Shaping an antibody against the UPF0122 protein E7166_01410

A phenylalanine sat near the end of a helix, directly after a pair of tyrosines, offering a greasy ring on a surface otherwise rich in aspartate, glutamate and asparagine. That surface belonged to our target, the UPF0122 protein E7166_01410 from the Terrabacteria group, and the sequence shown may be just one domain of it. Every structure and every effect on binding that follows was computed, and none was measured.

Target sequence: MDSNTKLILLYDYYGELLTDKQKIYFEDYYFNNLTLSEISENNSVSRSAVQKQLKDIEDKLTNYEQKLQIIKRNKQIEKLLNKIDDSKLKNEISKLL

Starting antibody Fv, heavy and light variable domains: VH: QVQLVQSGAEVKKPGSSVKVSCKASGGRVSGAAFSWVRQAPGQGLEWMGWILFYNSKTNYAQKFQGRVIITADESSNTAYMELNSLKSEDTAVYYCAKGYLRRDSSSGKLIIERLTIWGQGTMVTVSS VL: DIVLTQTPLSLPVSLGDQASISCRSSQSLLDSDGNTYLHWYLQKPGQSPKLLIYKASNRDSGVPDRFSGSGSGTDFTLKISRVEAEDLGVYFCSQTLPGQPITFGAGTKLELK

Structure prediction before any mutation:
């Protein structure tokens, strides 16, 4: 799993804990393929300010998983779900994750 | 900017399957969502489903549940749409389109807000 | 599914005319987040659709300011202040209301008289 994919997964789980501004920066950069220059123009800030915000976001997301470990827990539950033959029950449990 | 290039036109018989590819160039796709939308000759647009590239999670339109399989291959930057049990009514141009993703504040889930970049389309003709 | 009804289905114009296209939704496209999830696409002859307007009134990058979108709730309008030859084609409205399957209007063909 490459570093971008790891960050996207962290954002999927923990992105609600970020500020609205941080969500915009992350989504524009990682999901929507904007460059640092495009983000800086859209927000009237320097490229270095955008780069610093993206780094701060990465550190926050990593720290949330280090402390909460929701991703680790959910992956372990998914392994157990693969042993369940009842597809309806499997789907119902998957909705809770 | 990302560009989407689709596989070539196909002619198929009823009851067969088709698999259309959509290759992204000019960027990585790890954070992308791809929708598949079809257009029958002289008709409007019909959404079939989407895939999130990073976790391969899919969402299918109810009409296509059980017939459509959308997959992604990160190593080749390619999304695929397979449509099974083809009928003459499936004759259409099939488009892939890259979604603009955001987090929906009410559900907390990632959603496709709009379709920003479209492939050139792949004509699939189903005839006996 | 949310039904989008476009009127007219065909709109003959002369170059330089103002054009107005309507899209009506079977339910409100205003989400609890305050956004309205109605978008407009142009499909020129022989081409794939291209995004023009997103979230009712926002022009996509590179879209000329002669295009404007308006409306709220269930009733939406796309206006072209001065039609140019490059504007000819089929206009689709689309909705992406969270929790709903994506749907499209039937299209409005903008064509020369």
């Amino acid at each position: 799993m490459d570093s971008n994919t790891k960050l996207i997964l962290l954002y999927d789980y923990y992105g609600e804990l970020l500020t609205d501004k941080q969500k915009i920066y992350f989504e524009d950069y990682y999901f929507n393929n904007l460059t640092l220059s495009e983000i800086s123009e859209n927000n009237s800030v320097s490229r270095s300010a955008v780069q610093k915000q993206l780094k701060d976001i990465e550190d926050k997301l990593t720290n949330y998983e280090q402390k909460l470990q929701i991703i680790k827990r959910n992956k372990q539950i998914e392994k157990l779900l693969n042993k369940i033959d009842d597809s309806k029950l499997k789907n119902e449990i998957s909705k809770l994750l | 900017q990302v560009q989407l290039v689709q596989s070539g036109a196909e002619v198929k018989k009823p009851g067969s399957s088709v698999k259309v590819s959509c290759k992204a160039s000019g960027g990585r796709v790890s954070g992308a969502a791809f929708s598949w939308v079809r257009q029958a000759p002289g008709q409007g647009l019909e959404w079939m489903g989407w895939i999130l590239f990073y976790n391969s999670k899919t969402n299918y339109a109810q009409k296509f549940q059980g017939r459509v399989i959308i997959t992604a291959d990160e190593s080749s930057n390619t999304a695929y749409m397979e449509l099974n049990s083809l009928k003459s009514e499936d004759t259409a141009v099939y488009y892939c389109a890259k979604g603009y993703l955001r987090r929906d504040s009410s559900s907390g889930k990632l959603i496709i807000e709009r379709l920003t970049i479209w492939g050139q389309g792949t004509m699939v003709t189903v005839s006996s | 599914d949310i039904v989008l009804t476009q009127t007219p289905l065909s709109l003959p114009v002369s170059l330089g005319d103002q054009a107005s296209i309507s899209c009506r939704s079977s339910q409100s496209l205003l989400d609890s987040d305050g956004n309205t999830y109605l978008h407009w696409y142009l499909q020129k002859p022989g081409q794939s659709p291209k995004l023009l307007i997103y979230k009712a009134s926002n022009r996509d990058s590179g879209v000329p300011d002669r295009f404007s979108g308006s409306g709220s709730g269930t009733d939406f309008t796309l206006k072209i202040s001065r039609v140019e030859a490059e504007d000819l084609g089929v206009y689709f409205c689309s909705q992406t209301l969270p929790g709903q399957p994506i749907t499209f209007g039937a299209g409005t063909k903008l064509e020369l008289k």

Residues were numbered sequentially along each chain, without an antibody numbering scheme. The phenylalanine was target F31, and the contacts around it came from the heavy chain. In CDR-H3, heavy L101 and L110 lay against the ring, heavy K98 hydrogen-bonded to the backbone of target F31 and to N33, and heavy Y100 bonded to target D28. Heavy R103 reached target Y11, E16 and E27. From CDR-H2, heavy Y54 rested on target I8 and D12, while in the framework heavy V2 touched target N33 and heavy E74 bonded to target T5, close to the like-charged D2.

A script chose the changes. Each candidate was built on, and compared with, the best design so far, which we will call the template.

We began with heavy R28K, which was predicted to be harmless, with computed binding about level. The arginine, in CDR-H1, only grazed target N4 and N33, and the lysine did the same. One long, positive side chain apparently stood in for another where little was asked of either. The template kept its arginine.

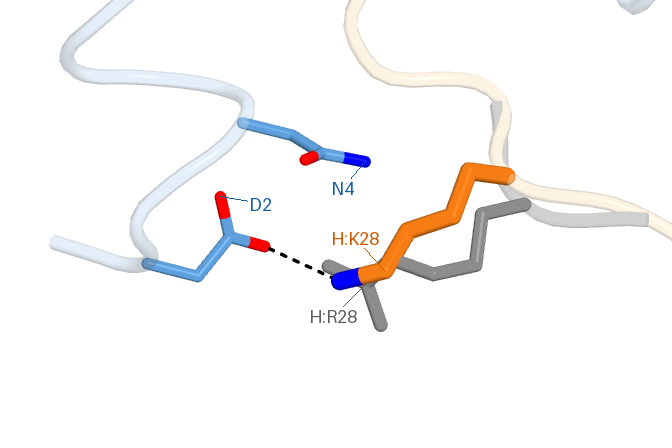
Heavy R28K is shown near target D2 and N4, with the old side chain in gray, the new one in orange and the target's residues in blue. The close-ups each come from a single predicted structure, whose polar contacts are dashed; some don't hold up in repeat predictions, and the text doesn't count them.

With heavy V29T/Y100H, computed binding went up. Heavy position 29, in CDR-H1, had no steady contact with the target as either valine or threonine. At heavy position 100, the tyrosine had leaned on target N32 and hydrogen-bonded to D28, whereas the histidine both leaned on N32 and bonded to it. A shorter ring with polar nitrogens may have suited that nearby amide, although the two changes came together and neither could take the credit. Both entered the template.

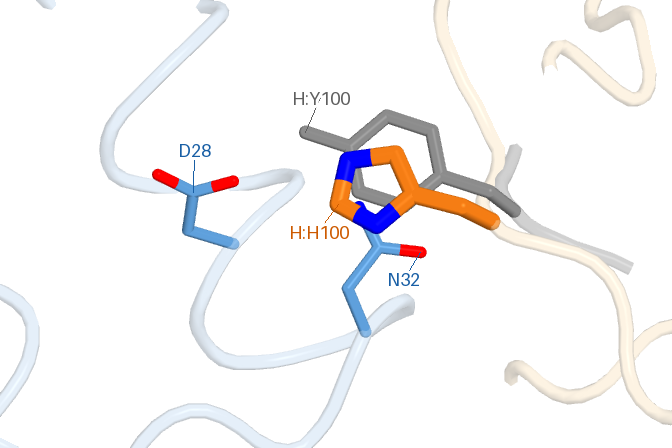
Heavy Y100H is shown with target D28 and N32.

Heavy R102Y/G108F, both in CDR-H3, sent computed binding sharply down. In the template, heavy R102 formed salt bridges with target E27 and D28, and the tyrosine did no more than brush E27. Heavy F108 settled against target E16, which the glycine had scarcely reached, but a nonpolar ring has little to offer a carboxylate. Losing the charge pairing was a plausible cause, and the added bulk at heavy 108 may have contributed. The pair was dropped.

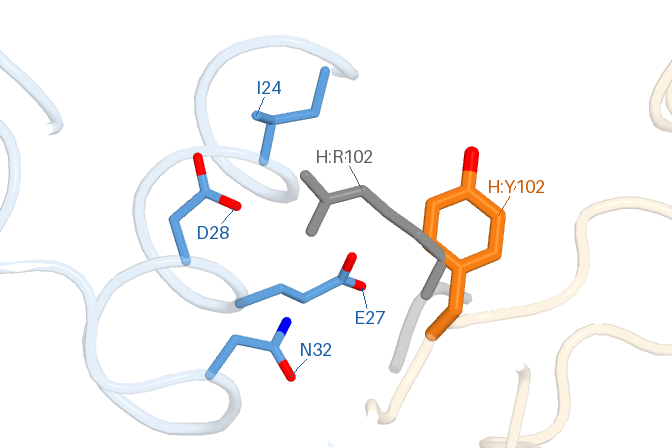
Heavy R102Y is shown with target I24, E27, D28 and N32.

The candidate carrying heavy S30A/R102T was predicted to be harmful. In CDR-H1, the serine had hovered by target N4, T5 and I8, and the alanine packed against N4. The short, neutral threonine at heavy 102 held no steady contact, so the salt bridges to target E27 and D28 vanished, and heavy R103 lost its backbone hydrogen bond to E27 too. This again suggested that the acidic pair wanted a positive partner, though the alanine's share was unknown. The template stood.

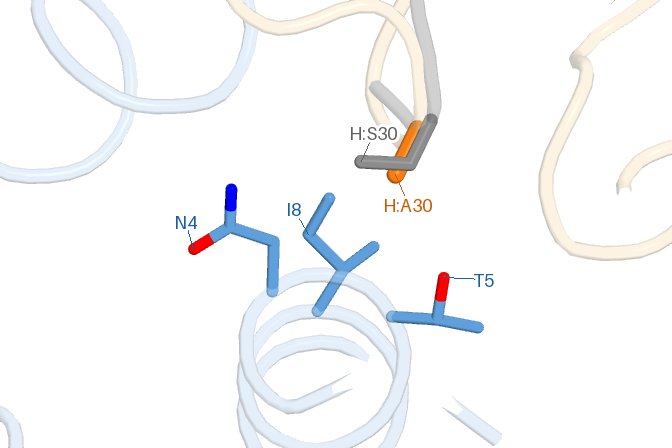
Heavy S30A is shown with target N4, T5 and I8.

Next came heavy G99P, and computed binding went up. This CDR-H3 position made only a glancing contact with target N32, before and after. Elsewhere, heavy R102 now lay against target I24, heavy K98 lost its bond to the F31 backbone, and heavy E74 gave up both its bond to target T5 and its unfavorable closeness to D2. Proline restricts a backbone that glycine leaves flexible, so it may have steadied the loop in a useful shape. The proline joined the template.

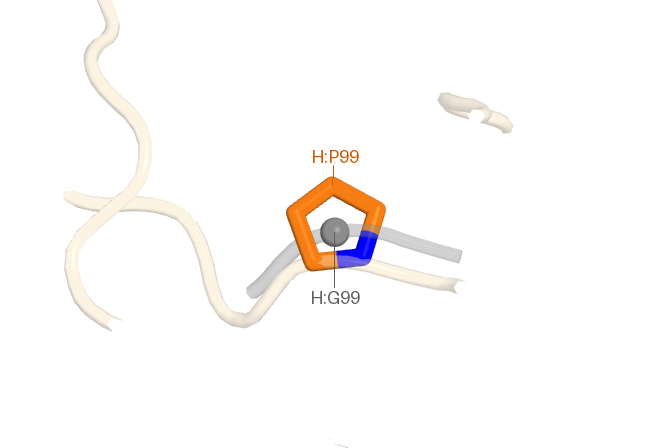
Heavy G99P is shown with no target residue close enough to be drawn.

Heavy L101D was predicted to be very harmful. Like the leucine, the aspartate sat against target F31 and kept a backbone hydrogen bond to N32. Heavy R103 stopped packing on target E16, and heavy Y54 picked up L9. Those small shifts hardly explained so large a fall, but chemistry offered a likely reason: a charged carboxylate is costly to shield from water against an aromatic ring, especially on an already acidic surface. The leucine stayed.

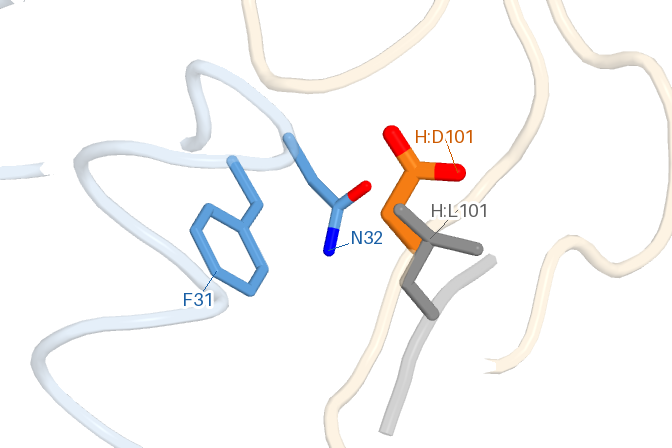
Heavy L101D is shown with target F31 and N32.

Computed binding went down steeply with heavy G31R. The glycine, in CDR-H1, had lain just within reach of target I8, Y30 and F31. The arginine found no lasting partner, the antibody shifted on the target, and heavy R102 came off target I24. A long, charged side chain may simply not have fitted beside those hydrophobic residues, and it was not kept.

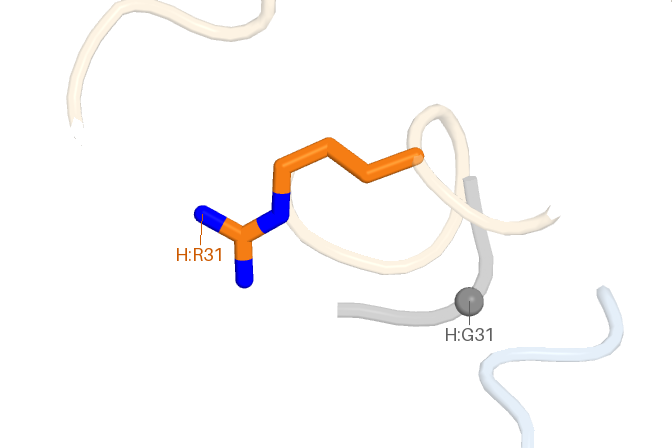
Heavy G31R is shown with the old binder laid onto the new pose and no target residue close enough to be drawn.

At the same position, heavy G31Y was predicted to be harmful. One might have expected a ring to nestle among target I8, Y30 and F31, yet the tyrosine engaged none of them steadily. Heavy E74 regained its bond to target T5 and heavy K98 its bond to the F31 backbone, which was not enough. The trouble therefore seemed to go beyond charge, and the template kept its glycine.

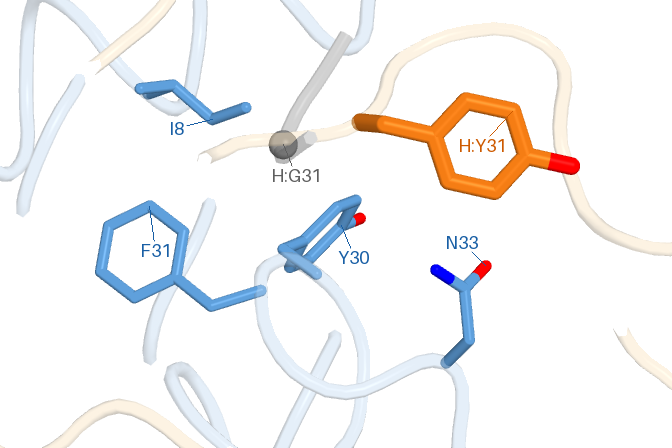
Heavy G31Y is shown with target I8, Y30, F31 and N33.

For heavy S30T, computed binding was essentially unchanged. In this template the serine rested on target N4, while the threonine, with the same hydroxyl and an extra methyl, had no steady contact. That touch at the edge of the site was apparently worth little. With nothing gained, the serine remained.

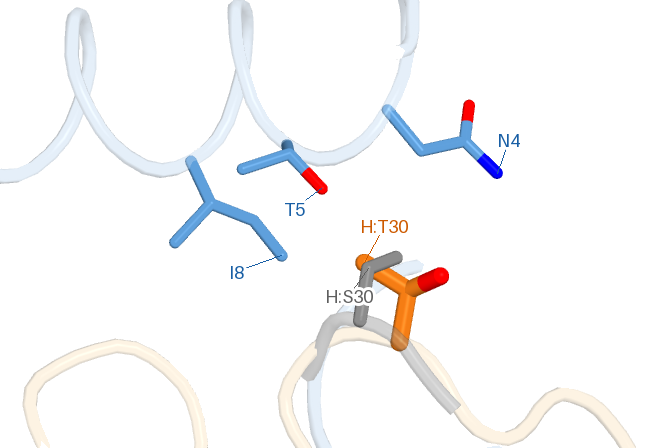
Heavy S30T is shown with target N4, T5 and I8.

Heavy R103G brought computed binding down. The arginine had stretched along target Y11 and E16, hydrogen-bonding to the Y11 backbone and forming a salt bridge with E16. Glycine preserved only the bond from its own backbone to target E27. Heavy R102 gained packing on E27 and heavy E74 a bond to T5, but these evidently did not replace a side chain that supplied reach, surface and charge at once. The change was discarded.

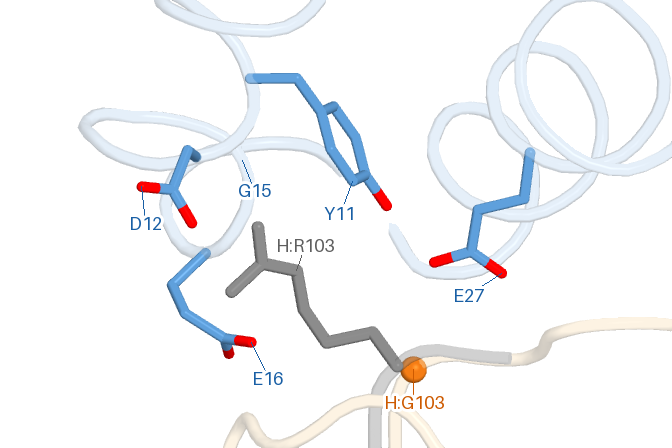
Heavy R103G is shown with target Y11, D12, G15, E16 and E27.

We then saw heavy R103D, under which computed binding went far down. The antibody could no longer be placed on the target with confidence, so there were no new contacts to read. Glycine had only removed the arginine's interactions, whereas aspartate presumably added repulsion from target D12, E16 and E27. The arginine stayed in the template.

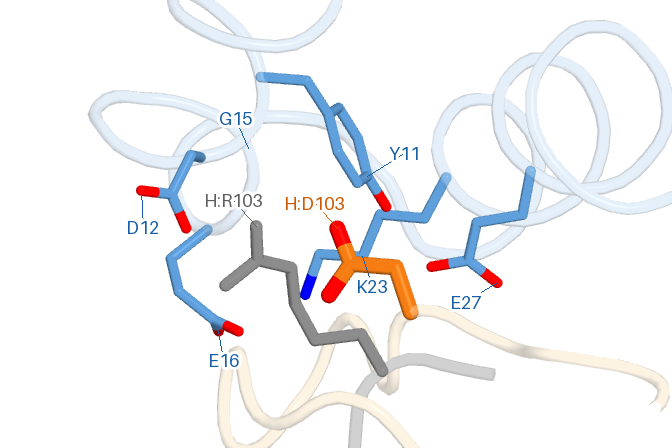
Heavy R103D is shown with the variant laid onto the earlier design's pose, beside target Y11, D12, G15, E16, K23 and E27.

Heavy G31Q was predicted to be harmful. The glutamine skimmed target N33 in place of the glycine's neighbors, I8, Y30 and F31. Heavy A32 came to rest on F31, and heavy E74 returned to target T5 and the like-charged D2, while heavy R102 left target I24 and heavy R103 lost its salt bridge to E16. Charged, aromatic and neutral polar replacements had now all fared worse than glycine, which suggested either tight space or a backbone shape that glycine adopts most easily. The template was left alone.

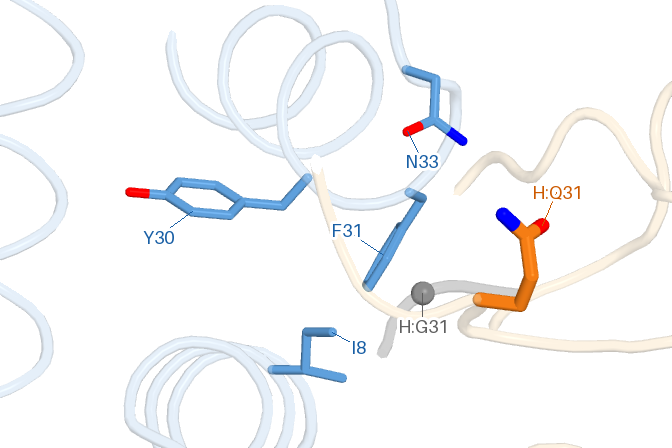
Heavy G31Q is shown with target I8, Y30, F31 and N33.

With heavy F53L/R102D, computed binding went down. Heavy position 53, in CDR-H2, had no steady hold on the target in either form. The aspartate at heavy 102 gave up the arginine's packing on target I24 and its salt bridges to E27 and D28. CDR-H1 gained some ground, with heavy R28 bonding to target N4 and N33 and heavy T29 meeting I8. However, heavy Y54 lost its bond to target D12, and heavy R103 its bond to the Y11 backbone and its packing on E16. An acid facing acids was the natural suspect, though the leucine was not tested separately. Neither change was retained.

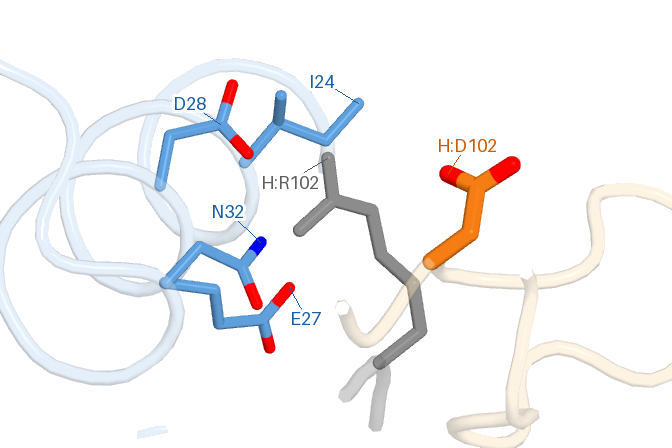
Heavy R102D is shown with target I24, E27, D28 and N32.

The single change heavy H100N was predicted to be harmful. Asparagine kept the hydrogen bond to target N32 but no longer packed against it as the histidine had. Heavy R102 traded its packing on target I24 for packing on E27, and heavy E74 bonded to T5. The hydrogen bond alone seemed insufficient, with the flat face of the ring probably contributing as well. The histidine was kept.

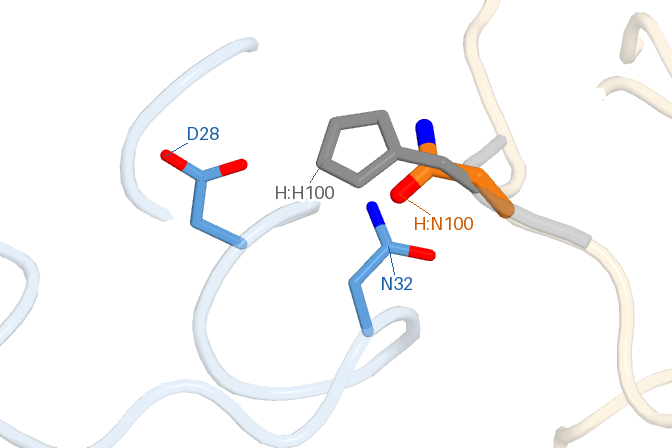
Heavy H100N is shown with target D28 and N32.

Heavy L52R made computed binding go up. The leucine, in CDR-H2, had no steady contact, while the longer arginine formed a salt bridge with target D12. Around it, heavy Y54 extended its packing to target L9, and heavy S30 gained a hydrogen bond to T5. An idle position had acquired a complementary charge within reach of an acid, which probably accounted for the gain. This candidate became the template.

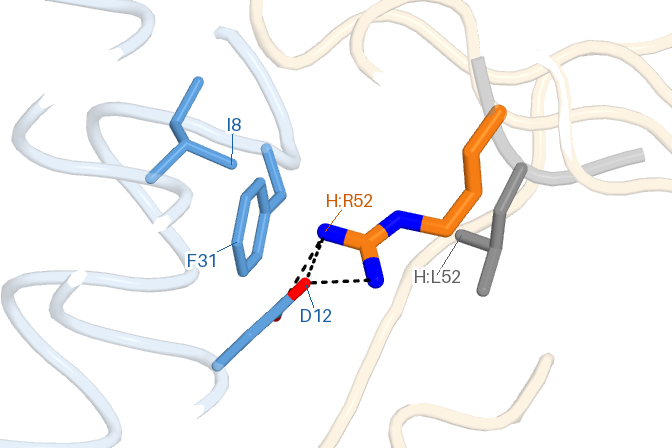
Heavy L52R is shown with target I8, D12 and F31.

That template was the best design overall. It carried heavy V29T/L52R/G99P/Y100H with the light chain untouched, its computed binding was far above that of the start, and its interface was predicted with confidence.

Final design: VH: QVQLVQSGAEVKKPGSSVKVSCKASGGRTSGAAFSWVRQAPGQGLEWMGWIRFYNSKTNYAQKFQGRVIITADESSNTAYMELNSLKSEDTAVYYCAKPHLRRDSSSGKLIIERLTIWGQGTMVTVSS VL: DIVLTQTPLSLPVSLGDQASISCRSSQSLLDSDGNTYLHWYLQKPGQSPKLLIYKASNRDSGVPDRFSGSGSGTDFTLKISRVEAEDLGVYFCSQTLPGQPITFGAGTKLELK

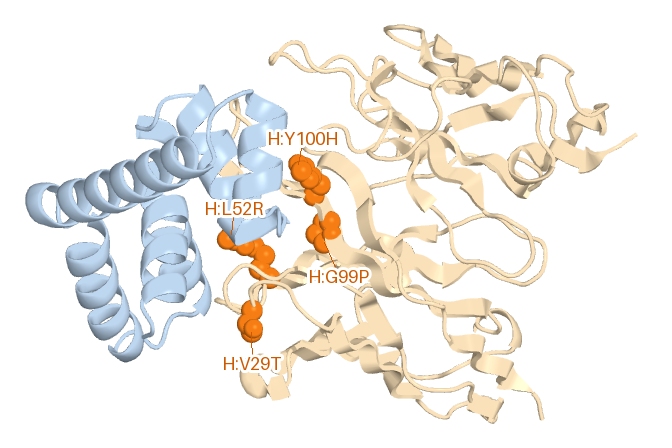
The whole final complex is shown with the target in pale blue, the binder in pale orange and the side chains that differ from the start as orange spheres.

So what did this target want from a binder? The predictions favored long, positive side chains placed where they could reach its acids: heavy R52 at target D12, heavy R102 at E27 and D28, and heavy R103 along Y11, G15 and E16. The case for heavy R102 rested on paired changes only. They also favored hydrophobic cover for target F31, supplied by heavy L101 and L110, and a compact polar ring at heavy 100 that could both bond to target N32 and lie against it. Heavy Y54, never varied, spread over target T5, I8, L9 and D12 and hydrogen-bonded to D12.

Behind these contacts, the predictions favored proline at heavy 99 and glycine at heavy 31. Conservative swaps at heavy 28 and 30 were tolerated when tried, although in the final model heavy R28 engaged target Y29, Y30 and N33, and heavy S30 held N4 and T5, so that freedom may not have lasted. What the predictions disfavored was negative charge at heavy 101 to 103, stripping the arginines from CDR-H3, and a large side chain at heavy 31, even a positive one.